The target is a tyrosine-type recombinase/integrase from the Terrabacteria group.

Target sequence, possibly a single domain: VALTKKELNKFLTLSKKDARPILYTAWHTLAYTGLRRGELLGLEWSDIDFKNKTISVSKTLFTINGKLSTQSPKTKRSARTISLDDSTVQILKEWKLEQKKLFFKHGIKSKNIIITNTKGNYFDFAHFRDELRCFLGKHKLKQFSVHSLRHTHASLLFEAGIEPKTISDRLGHSNIQTTLDMY

Starting nanobody, numbered sequentially: QVQLVESGGSLVQPGGSLRLSCAASGRTFSDNNMGWFRQAPGKEREFVAAIHFLGVVTNYADSAKGRFTLSRDNTKNTVYLQMNSLKPDDTAVYYCAASVRPRLYESAEDYDYWGQGTQVTVSS

This is the structural model for those sequences.
């Protein structure tokens, strides 16, 4: 289910005001990049080129036997570099500074992981899903899944008249029909 | 209910550069595609550039391609037009505009909100 631009902006405005900075950063980044949940949660600061405003999508977070780990995308077409808008770049820079403050405050050694839990480790998938569900309920917003933010990104680009192949490349679909089937 | 205020217009020499800004207030800026138009004396208002609210999709008039760069920063509710290699033909009042429509239209009638304009003059 895709959000309208008004629904998306209401959600992100409330999340900027009322969610923990890491959750706002994560949700905004999903909506403005179209990344898969595992790609986002596996991101490292070395994947961001702040000068050229890109994200290198080269790995995804997944769970094996209850442990989180990162692994290269299963297809070559899923590996990709995507451009970032100026707002997302600024949000990531602000989170990087806040993360450093939080790590210093709590005695946590600096880590390369962008989306971290309170102990500086990878954010758990179920916990990440539950944070969104609870936030939406608390603010009496339309229920949607983490994956809906990626759908919303693609839907808004389709509405803007962007070529399906361009959208497919950005989303990391190995087959353009996968992008078309989403719509 | 978006209010738009342009700034940065000035007198520059041919070959010079200028950065225009458009600050939005009122309703959420991030709901809108943003565009720049210009109007020279005695001519109709013409499209210069537009940027999608997601910030990664842009459209430029042929006269602007390669010389002008449009960007937006939703954290500051501001759109920027970086103009390089300015020519006397670029002399005009530059208007910022906002549209609720999904596509990046080039026609002024597709834009819902307008600023008051900022003067750019390119002369030796």
């Amino acid at each position: 289910v895709a959000l309208t631009k008004k629904e998306l902006n209401k959600f992100l405005t409330l999340s900027k005001k009322d969610a923990r900075p890491i959750l706002y950063t994560a949700w905004h980044t999903l909506a403005y990049t179209g990344l898969r949940r595992g790609e986002l949660l596996g991101l490292e600061w070395s994947d961001i080129d702040f000068k050229n405003k890109t994200i290198s999508v080269s790995k995804t977070l997944f769970t094996i036997n209850g442990k989180l780990s990162t692994q290269s995308p299963k297809t070559k077409r899923s590996a990709r570099t995507i451009s970032l808008d100026d707002s997302t770049v600024q949000i990531l820079k602000e989170w990087k500074l806040e993360q450093k403050k939080l790590f210093f405050k709590h005695g946590i050694k600096s880590k390369n992981i962008i989306i971290t839990n309170t102990k500086g480790n990878y954010f758990d998938f179920a916990h990440f899903r539950d944070e969104l569900r609870c936030f939406l309920g608390k603010h009496k917003l339309k229920q949607f899944s983490v994956h809906s933010l990626r759908h919303t990104h693609a839907s808004l680009l389709f509405e803007a008249g962007i070529e399906p192949k361009t959208i497919s490349d950005r989303l990391g679909h190995s087959n353009i029909q996968t992008t078309l089937d989403m719509y | 209910q978006v209010q738009l205020v342009e700034s940065g217009g000035s007198l520059v020499q041919p070959g010079g550069s200028l950065r225009l800004s458009c600050a939005a207030s009122g309703r959420t800026f991030s709901d809108n595609n943003m565009g720049w138009f210009r109007q020279a004396p005695g001519k109709e208002r013409e499209f210069v550039a537009a940027i999608h609210f997601l910030g990664v999709v842009t459209n430029y008039a042929d006269s602007a391609k390669g010389r002008f760069t449009l960007s937006r920063d939703n954290t500051k509710n501001t759109v920027y037009l970086q103009m390089n290699s300015l020519k006397p033909d670029d002399t005009a009042v530059y208007y910022c505009a906002a549209s609720v429509r999904p596509r990046l239209y080039e026609s002024a009638e597709d834009y819902d909100y307008w600023g008051q304009g900022t003067q750019v003059t390119v002369s030796s």

All the structures and effects here come from computational predictions assessed at the binding interface, not from measurements.

We begin in the binder's CDR2, with Leu54 to Val and Gly55 to Glu, and the design is predicted to bind much more weakly. Leu54 rests against the target's Tyr32, Leu156 and Leu157, while Gly55 just grazes its Asp85. The mutant cannot be placed reliably. Valine may fall short of that hydrophobic patch, or glutamate may repel the aspartate.

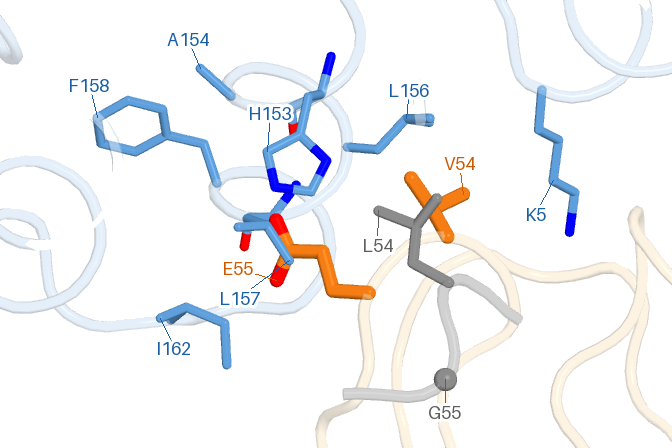
Leu54 to Val and Gly55 to Glu, laid onto the earlier pose near target Leu156 and Leu157, with old side chains gray, new ones orange and target residues blue. Here and below, any dashes link polar atoms that lie close in one sampled model; the text goes by what most predictions agree on, which may be fewer bonds.

Ser30 to Asp in CDR1, with Glu109 to Gly in CDR3, is predicted to bind more tightly, and becomes the working design. The contacts don't readily explain this. Ser30 hydrogen-bonds to the target's Asn9, whereas Asp30 only brushes Asn9 and Tyr32, and position 109 has no steady contact either way. The binder's Asp31 does gain packing against target Lys5.

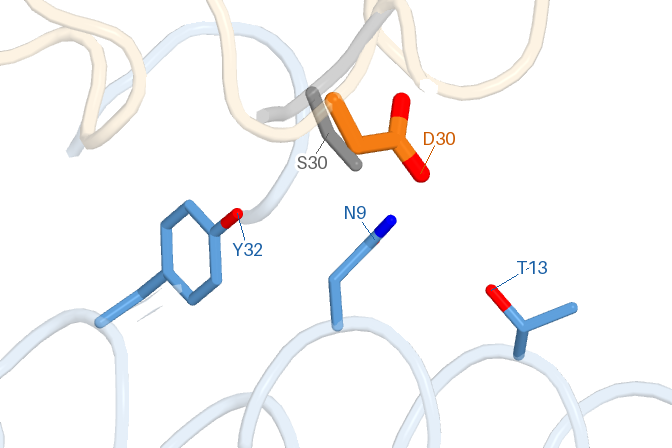
Ser30 to Asp, beside target Asn9 and Tyr32.

Next come Val56 to Thr and Arg101 to Asn, and predicted binding is far weaker. Val56 packs against the target's Leu84 and Asp85, and Arg101 lightly touches its Lys5. With both changed, no convincing pose emerges. Threonine puts a hydroxyl where a methyl was, which may spoil the packing, though either mutation could be responsible.

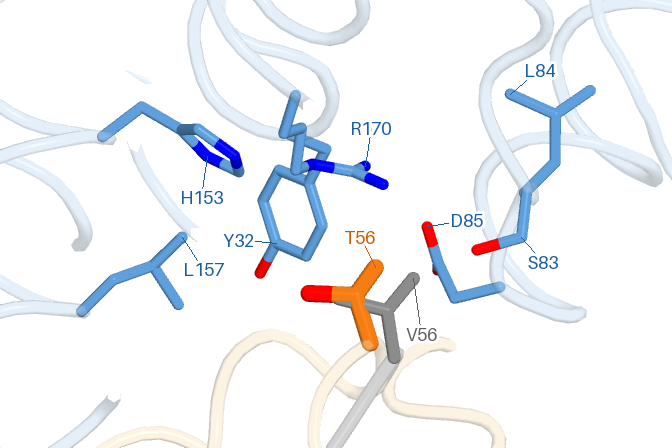
Val56 to Thr, near target Leu84 and Asp85.

With Gly55 to Asn and Arg103 to Ile, the nanobody is expected to bind much more weakly. Arg103, in CDR3, lies against the target's Ala160, and Gly55 sits at the edge of its Asp85. The mutant's position is uncertain, so we cannot tell whether losing arginine's reach or glycine's flexibility matters more.

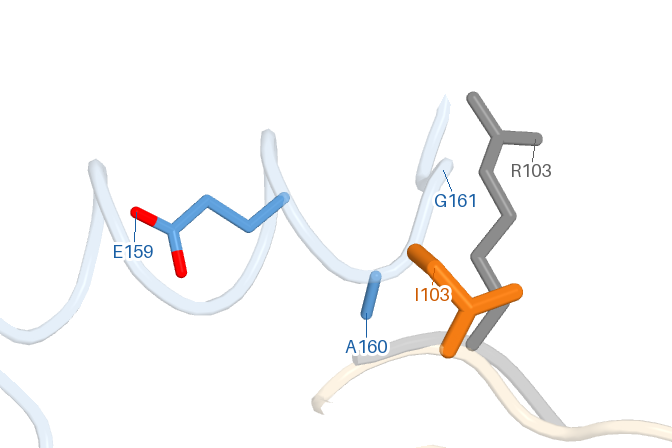
Arg103 to Ile, laid onto the earlier pose beside target Glu159, Ala160 and Gly161.

Val100 to Pro leaves predicted binding about the same. This CDR3 residue hydrogen-bonds to the target's Lys5 through its backbone, and proline, which still has a carbonyl to offer, keeps that bond. The binder's Asp31 picks up a hydrogen bond to target Asn9, but the working design stays as it is.

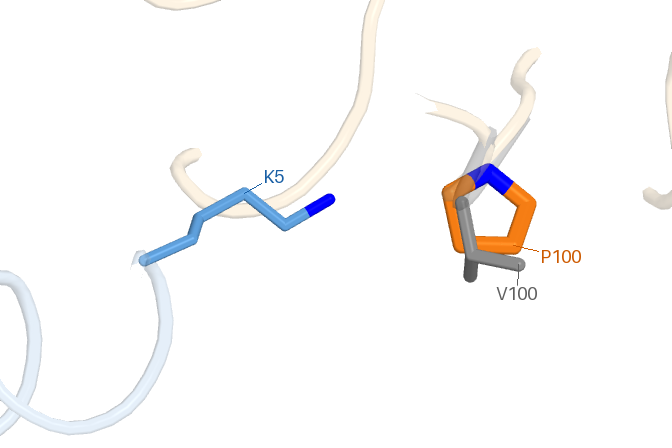
Val100 to Pro, next to target Lys5.

Now take Val100 to Tyr together with Arg101 to Thr: this design is predicted to bind far more weakly. Both original residues sit by the target's Lys5, but their replacements yield no dependable pose. Arg101 has been lost in both poor designs that touch it, so it may help shape the loop, although tyrosine's bulk is also a suspect.

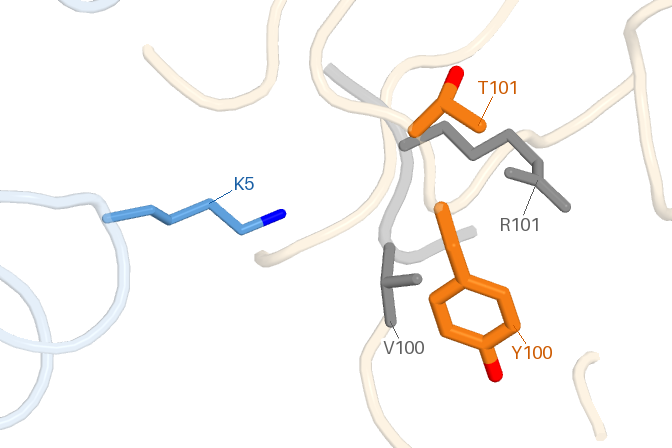
Val100 to Tyr and Arg101 to Thr, near target Lys5.

Leu54 to Arg, on its own, gives much weaker predicted binding. Leucine's fit against the target's Tyr32, Leu156 and Leu157 gives way to a complex that cannot be modelled with confidence. The likely reason is that this greasy patch suits a leucine-sized hydrocarbon and poorly accommodates a long, charged side chain.

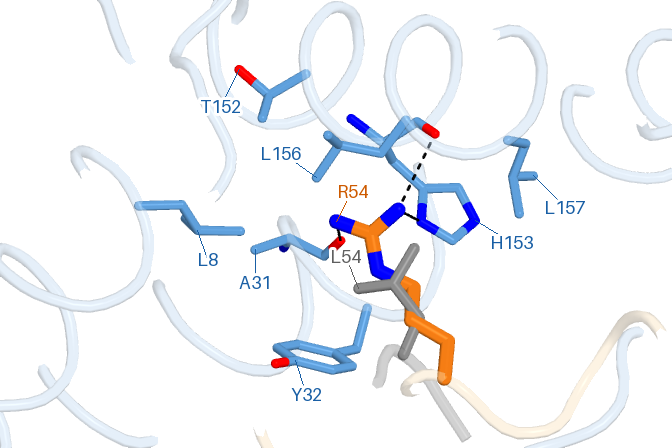
Leu54 to Arg, among target Tyr32, Leu156 and Leu157.

When we pair Asp30 to Gln with Leu54 to Trp, the nanobody is predicted to bind much more weakly and has no trustworthy pose. Asp30 has only glancing contacts with the target's Asn9 and Tyr32, so suspicion falls mainly on position 54. Tryptophan is hydrophobic but may be too large for leucine's place.

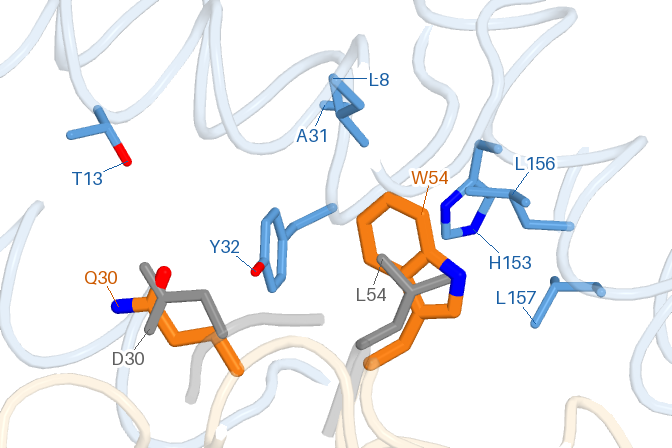
Leu54 to Trp and Asp30 to Gln, with target Tyr32, Leu156 and Leu157.

Gly55 to Ala adds just a methyl group, and predicted binding weakens sharply, with no reliable placement of the binder. Glycine's faint contact with the target's Asp85 hardly accounts for that. More plausibly, the CDR2 turn prefers a backbone shape that glycine adopts easily and other residues adopt at a cost.

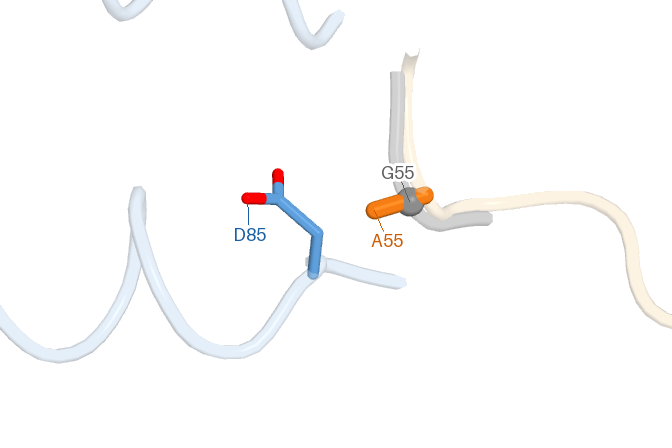
Gly55 to Ala, beside target Asp85.

The design carrying Asp31 to Lys and Arg103 to Gly is expected to bind far more weakly. Lys31 keeps the backbone hydrogen bond to the target's Lys5, but loses aspartate's packing there and its salt bridge to Lys6, and brings a positive charge near both. Gly103 scarcely reaches target Ala160. The pose shifts, with binder Leu54 leaving target Leu157 and binder Val56 leaving target Leu84 and Asp85.

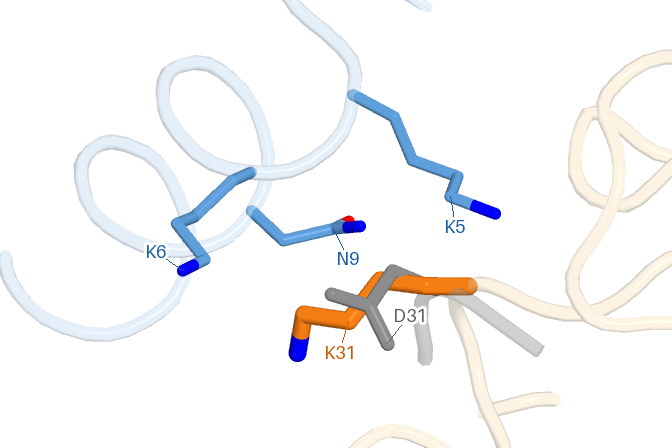
Asp31 to Lys, near target Lys5, Lys6 and Asn9.

Asp30 to Asn plus Val57 to Asp makes little difference to predicted binding, so neither is kept. Asn30 gains packing and a backbone hydrogen bond with the target's Asn9, and Asp57 packs on its Ile162 as valine does. Binder Arg103 reaches target Gly161, but Leu54 loses target Leu157, and Val56 loses target Leu84 and Asp85. Gains and losses may cancel.

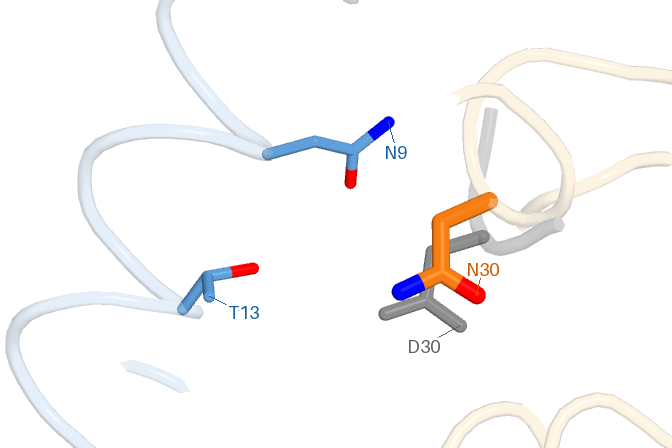
Asp30 to Asn, with target Asn9 and Thr13.

Then we have Asp31 to Ile, which is predicted to bind more tightly and becomes the working design. Isoleucine gives up the salt bridge to the target's Lys6, keeps the backbone hydrogen bond to Lys5, and packs against both Lys5 and Asn9. Lysine has a long hydrocarbon stem, and nonpolar packing here seems worth more than the charge pair.

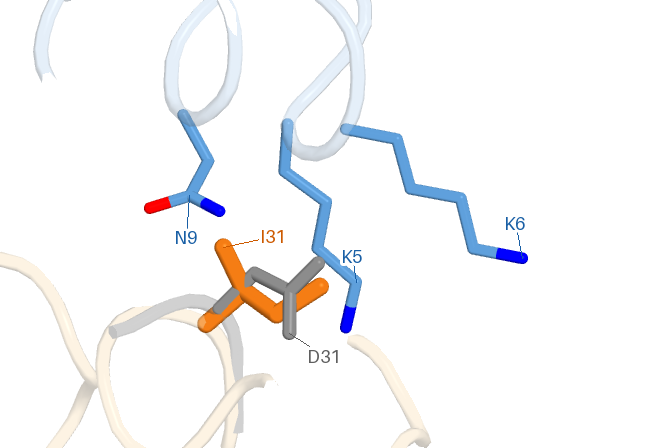
Asp31 to Ile, against target Lys5, Lys6 and Asn9.

For His52 to Gly with Gly55 to Leu, the prediction is weaker binding. Position 52 loses its light touch on the target's Leu156 and Ala160, while Leu55 packs against Tyr32 and Asp85. The binder shifts, bringing its Asn32 onto target Lys5 and its Leu54 onto target His153. In exchange, Ile31 loses its packing, and framework Asn74 loses its backbone hydrogen bond to target Ser87.

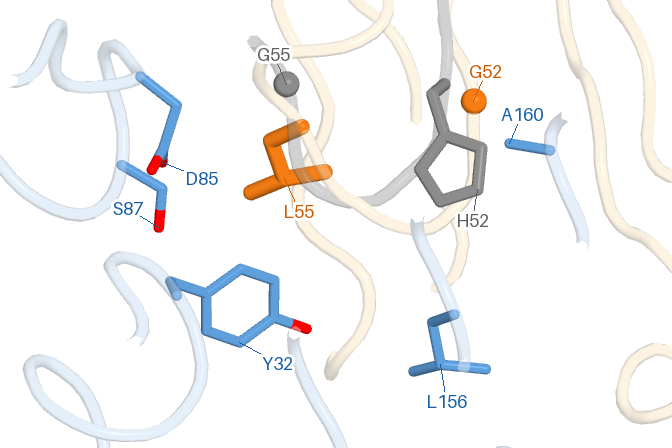
Gly55 to Leu and His52 to Gly, with target Tyr32, Asp85, Leu156 and Ala160.

Phe29 to Asp in CDR1 and Tyr105 to Gly in CDR3 together tighten predicted binding, giving a new working design. Neither aromatic residue has a steady target contact, nor does Gly105, but Asp29 makes a backbone hydrogen bond to the target's Lys5. Binder Phe53 gains packing on target Tyr32, and Val56 on target Arg170, though Ile31's packing and Asn74's bond to target Ser87 go. An acid near lysine may help, but neither mutation is tested alone.

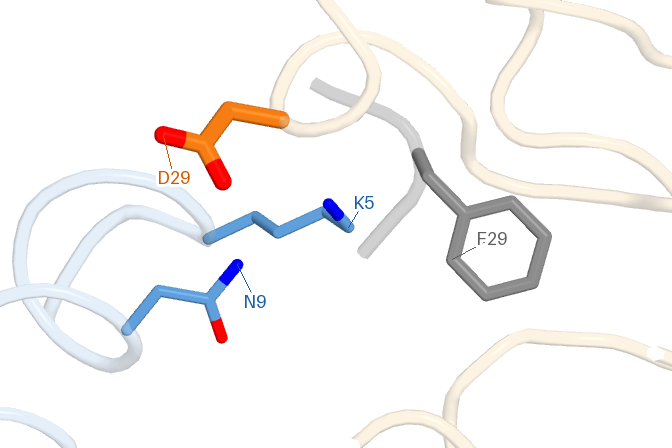
Phe29 to Asp, with the old binder laid onto the new pose near target Lys5 and Asn9.

From there, Asp29 to Arg with His52 to Leu is predicted to bind much more weakly. In the working design, Asp29 bonds to the target's Lys5 and His52 packs on its Ala160; the mutant finds no credible pose. Arginine may be repelled by the lysine, or leucine may substitute poorly for histidine's flat ring.

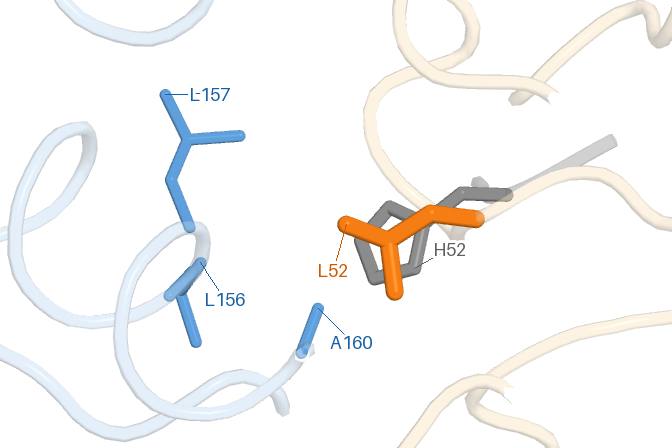
His52 to Leu, near target Leu156, Leu157 and Ala160.

Combining Gly55 to Lys with Pro102 to His leads to far weaker predicted binding. Yet Lys55 packs against the target's Tyr32, Asp85 and Ser87 and hydrogen-bonds to Ser87, and His102 keeps proline's contact with Glu159. Binder Asn74 gains a hydrogen bond to target Tyr32 as Phe53 leaves it. These contacts don't explain the drop; replacing a glycine and a proline may unsettle the loops.

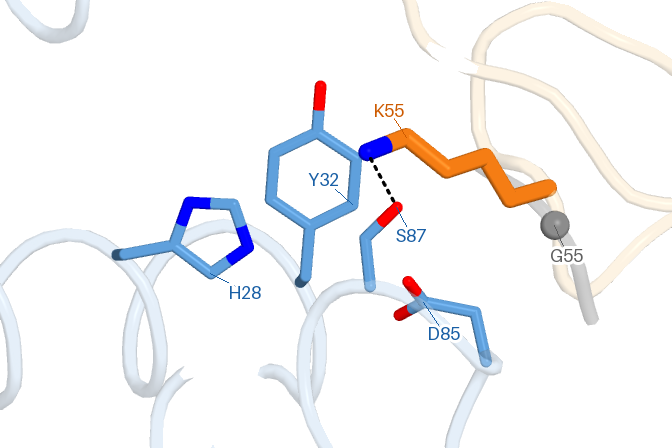
Gly55 to Lys, with target Tyr32, Asp85 and Ser87.

Val100 to Lys and Leu104 to Ile, both in CDR3, give a design predicted to bind more tightly, and we carry both forward. Position 100 now has no steady contact before or after, and position 104 loses a slight touch on the target's Ala160. The benefit looks indirect: binder Arg103 packs on target Ala160 and Gly161, and Asn74 regains its bond to target Ser87, although Phe53 loses target Tyr32.

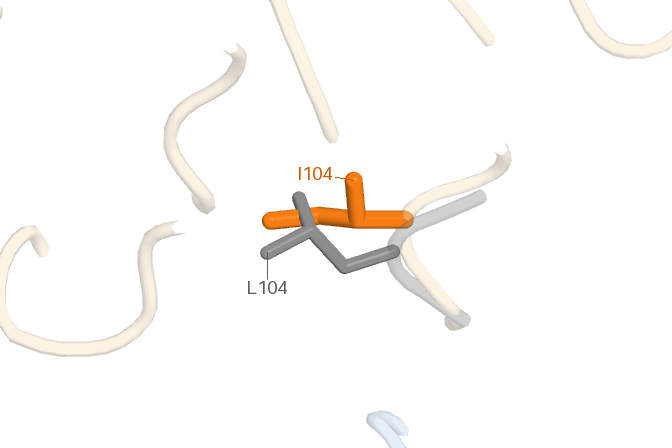
Leu104 to Ile, with no target residue close enough to be drawn.

With Ile31 to Gln and Arg103 to Phe, binding is expected to be much weaker. Gln31 keeps the backbone bond to the target's Lys5, and Phe103 still packs on Ala160 and Gly161, so the changes in contact lie elsewhere. Binder Asp29 loses its bond to target Lys5, and His52 slides from target Ala160 to Leu156 and Leu157. Val56 picks up target Leu157 as Leu54 lets go of it.

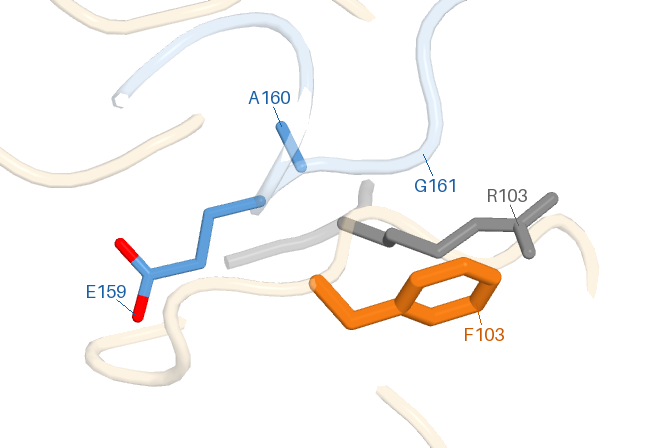
Arg103 to Phe, beside target Glu159, Ala160 and Gly161.

The best design overall is therefore the one made by Val100 to Lys and Leu104 to Ile, which also inherits Asp29, Asp30, Ile31, Gly105 and Gly109. It is predicted to bind far more tightly than the starting nanobody, with a confidently modelled interface.

Its sequence is: QVQLVESGGSLVQPGGSLRLSCAASGRTDDINNMGWFRQAPGKEREFVAAIHFLGVVTNYADSAKGRFTLSRDNTKNTVYLQMNSLKPDDTAVYYCAASKRPRIGESAGDYDYWGQGTQVTVSS

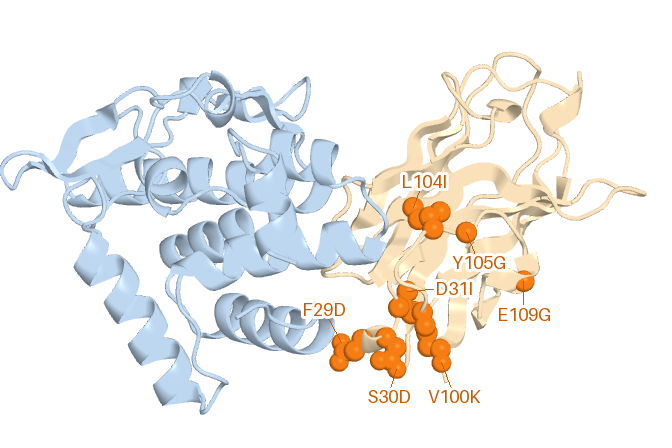
The final complex, with the target pale blue, the binder pale orange and side chains that differ from the start as orange spheres.

So what does this target want? The predictions favor a largely hydrophobic CDR2, left as it began. Leu54 sits against the target's Tyr32, His153, Leu156 and Leu157, with Gly55 beside it, apparently allowing the turn. Around them, His52 packs on target Ala160, Phe53 on Lys5 and Leu156, Val56 on Leu84 and Asp85, and Val57 on Ile162.

In CDR1, they favor an acid at 29, hydrogen-bonding to the target's Lys5 and Asn9, and a nonpolar isoleucine at 31, whose backbone also holds Lys5. Position 30 accepts aspartate or asparagine. In CDR3, they favor Pro102 against target Glu159 and Arg103 along Ala160 and Gly161, while 100 tolerates valine, proline or lysine. The framework contributes too, with Ser71 on target Asp86, and Arg72 and Asn74 making backbone hydrogen bonds to Ser87.

The clearest things to avoid are arginine at 54 and alanine at 55, each damaging alone, and every other replacement tried at those positions is also in a design predicted to bind more weakly. On less certain evidence, from paired mutations, the predictions disfavor positive charge at 29 or 31, near the target's lysines, and replacing the binder's His52, Arg101 or Arg103.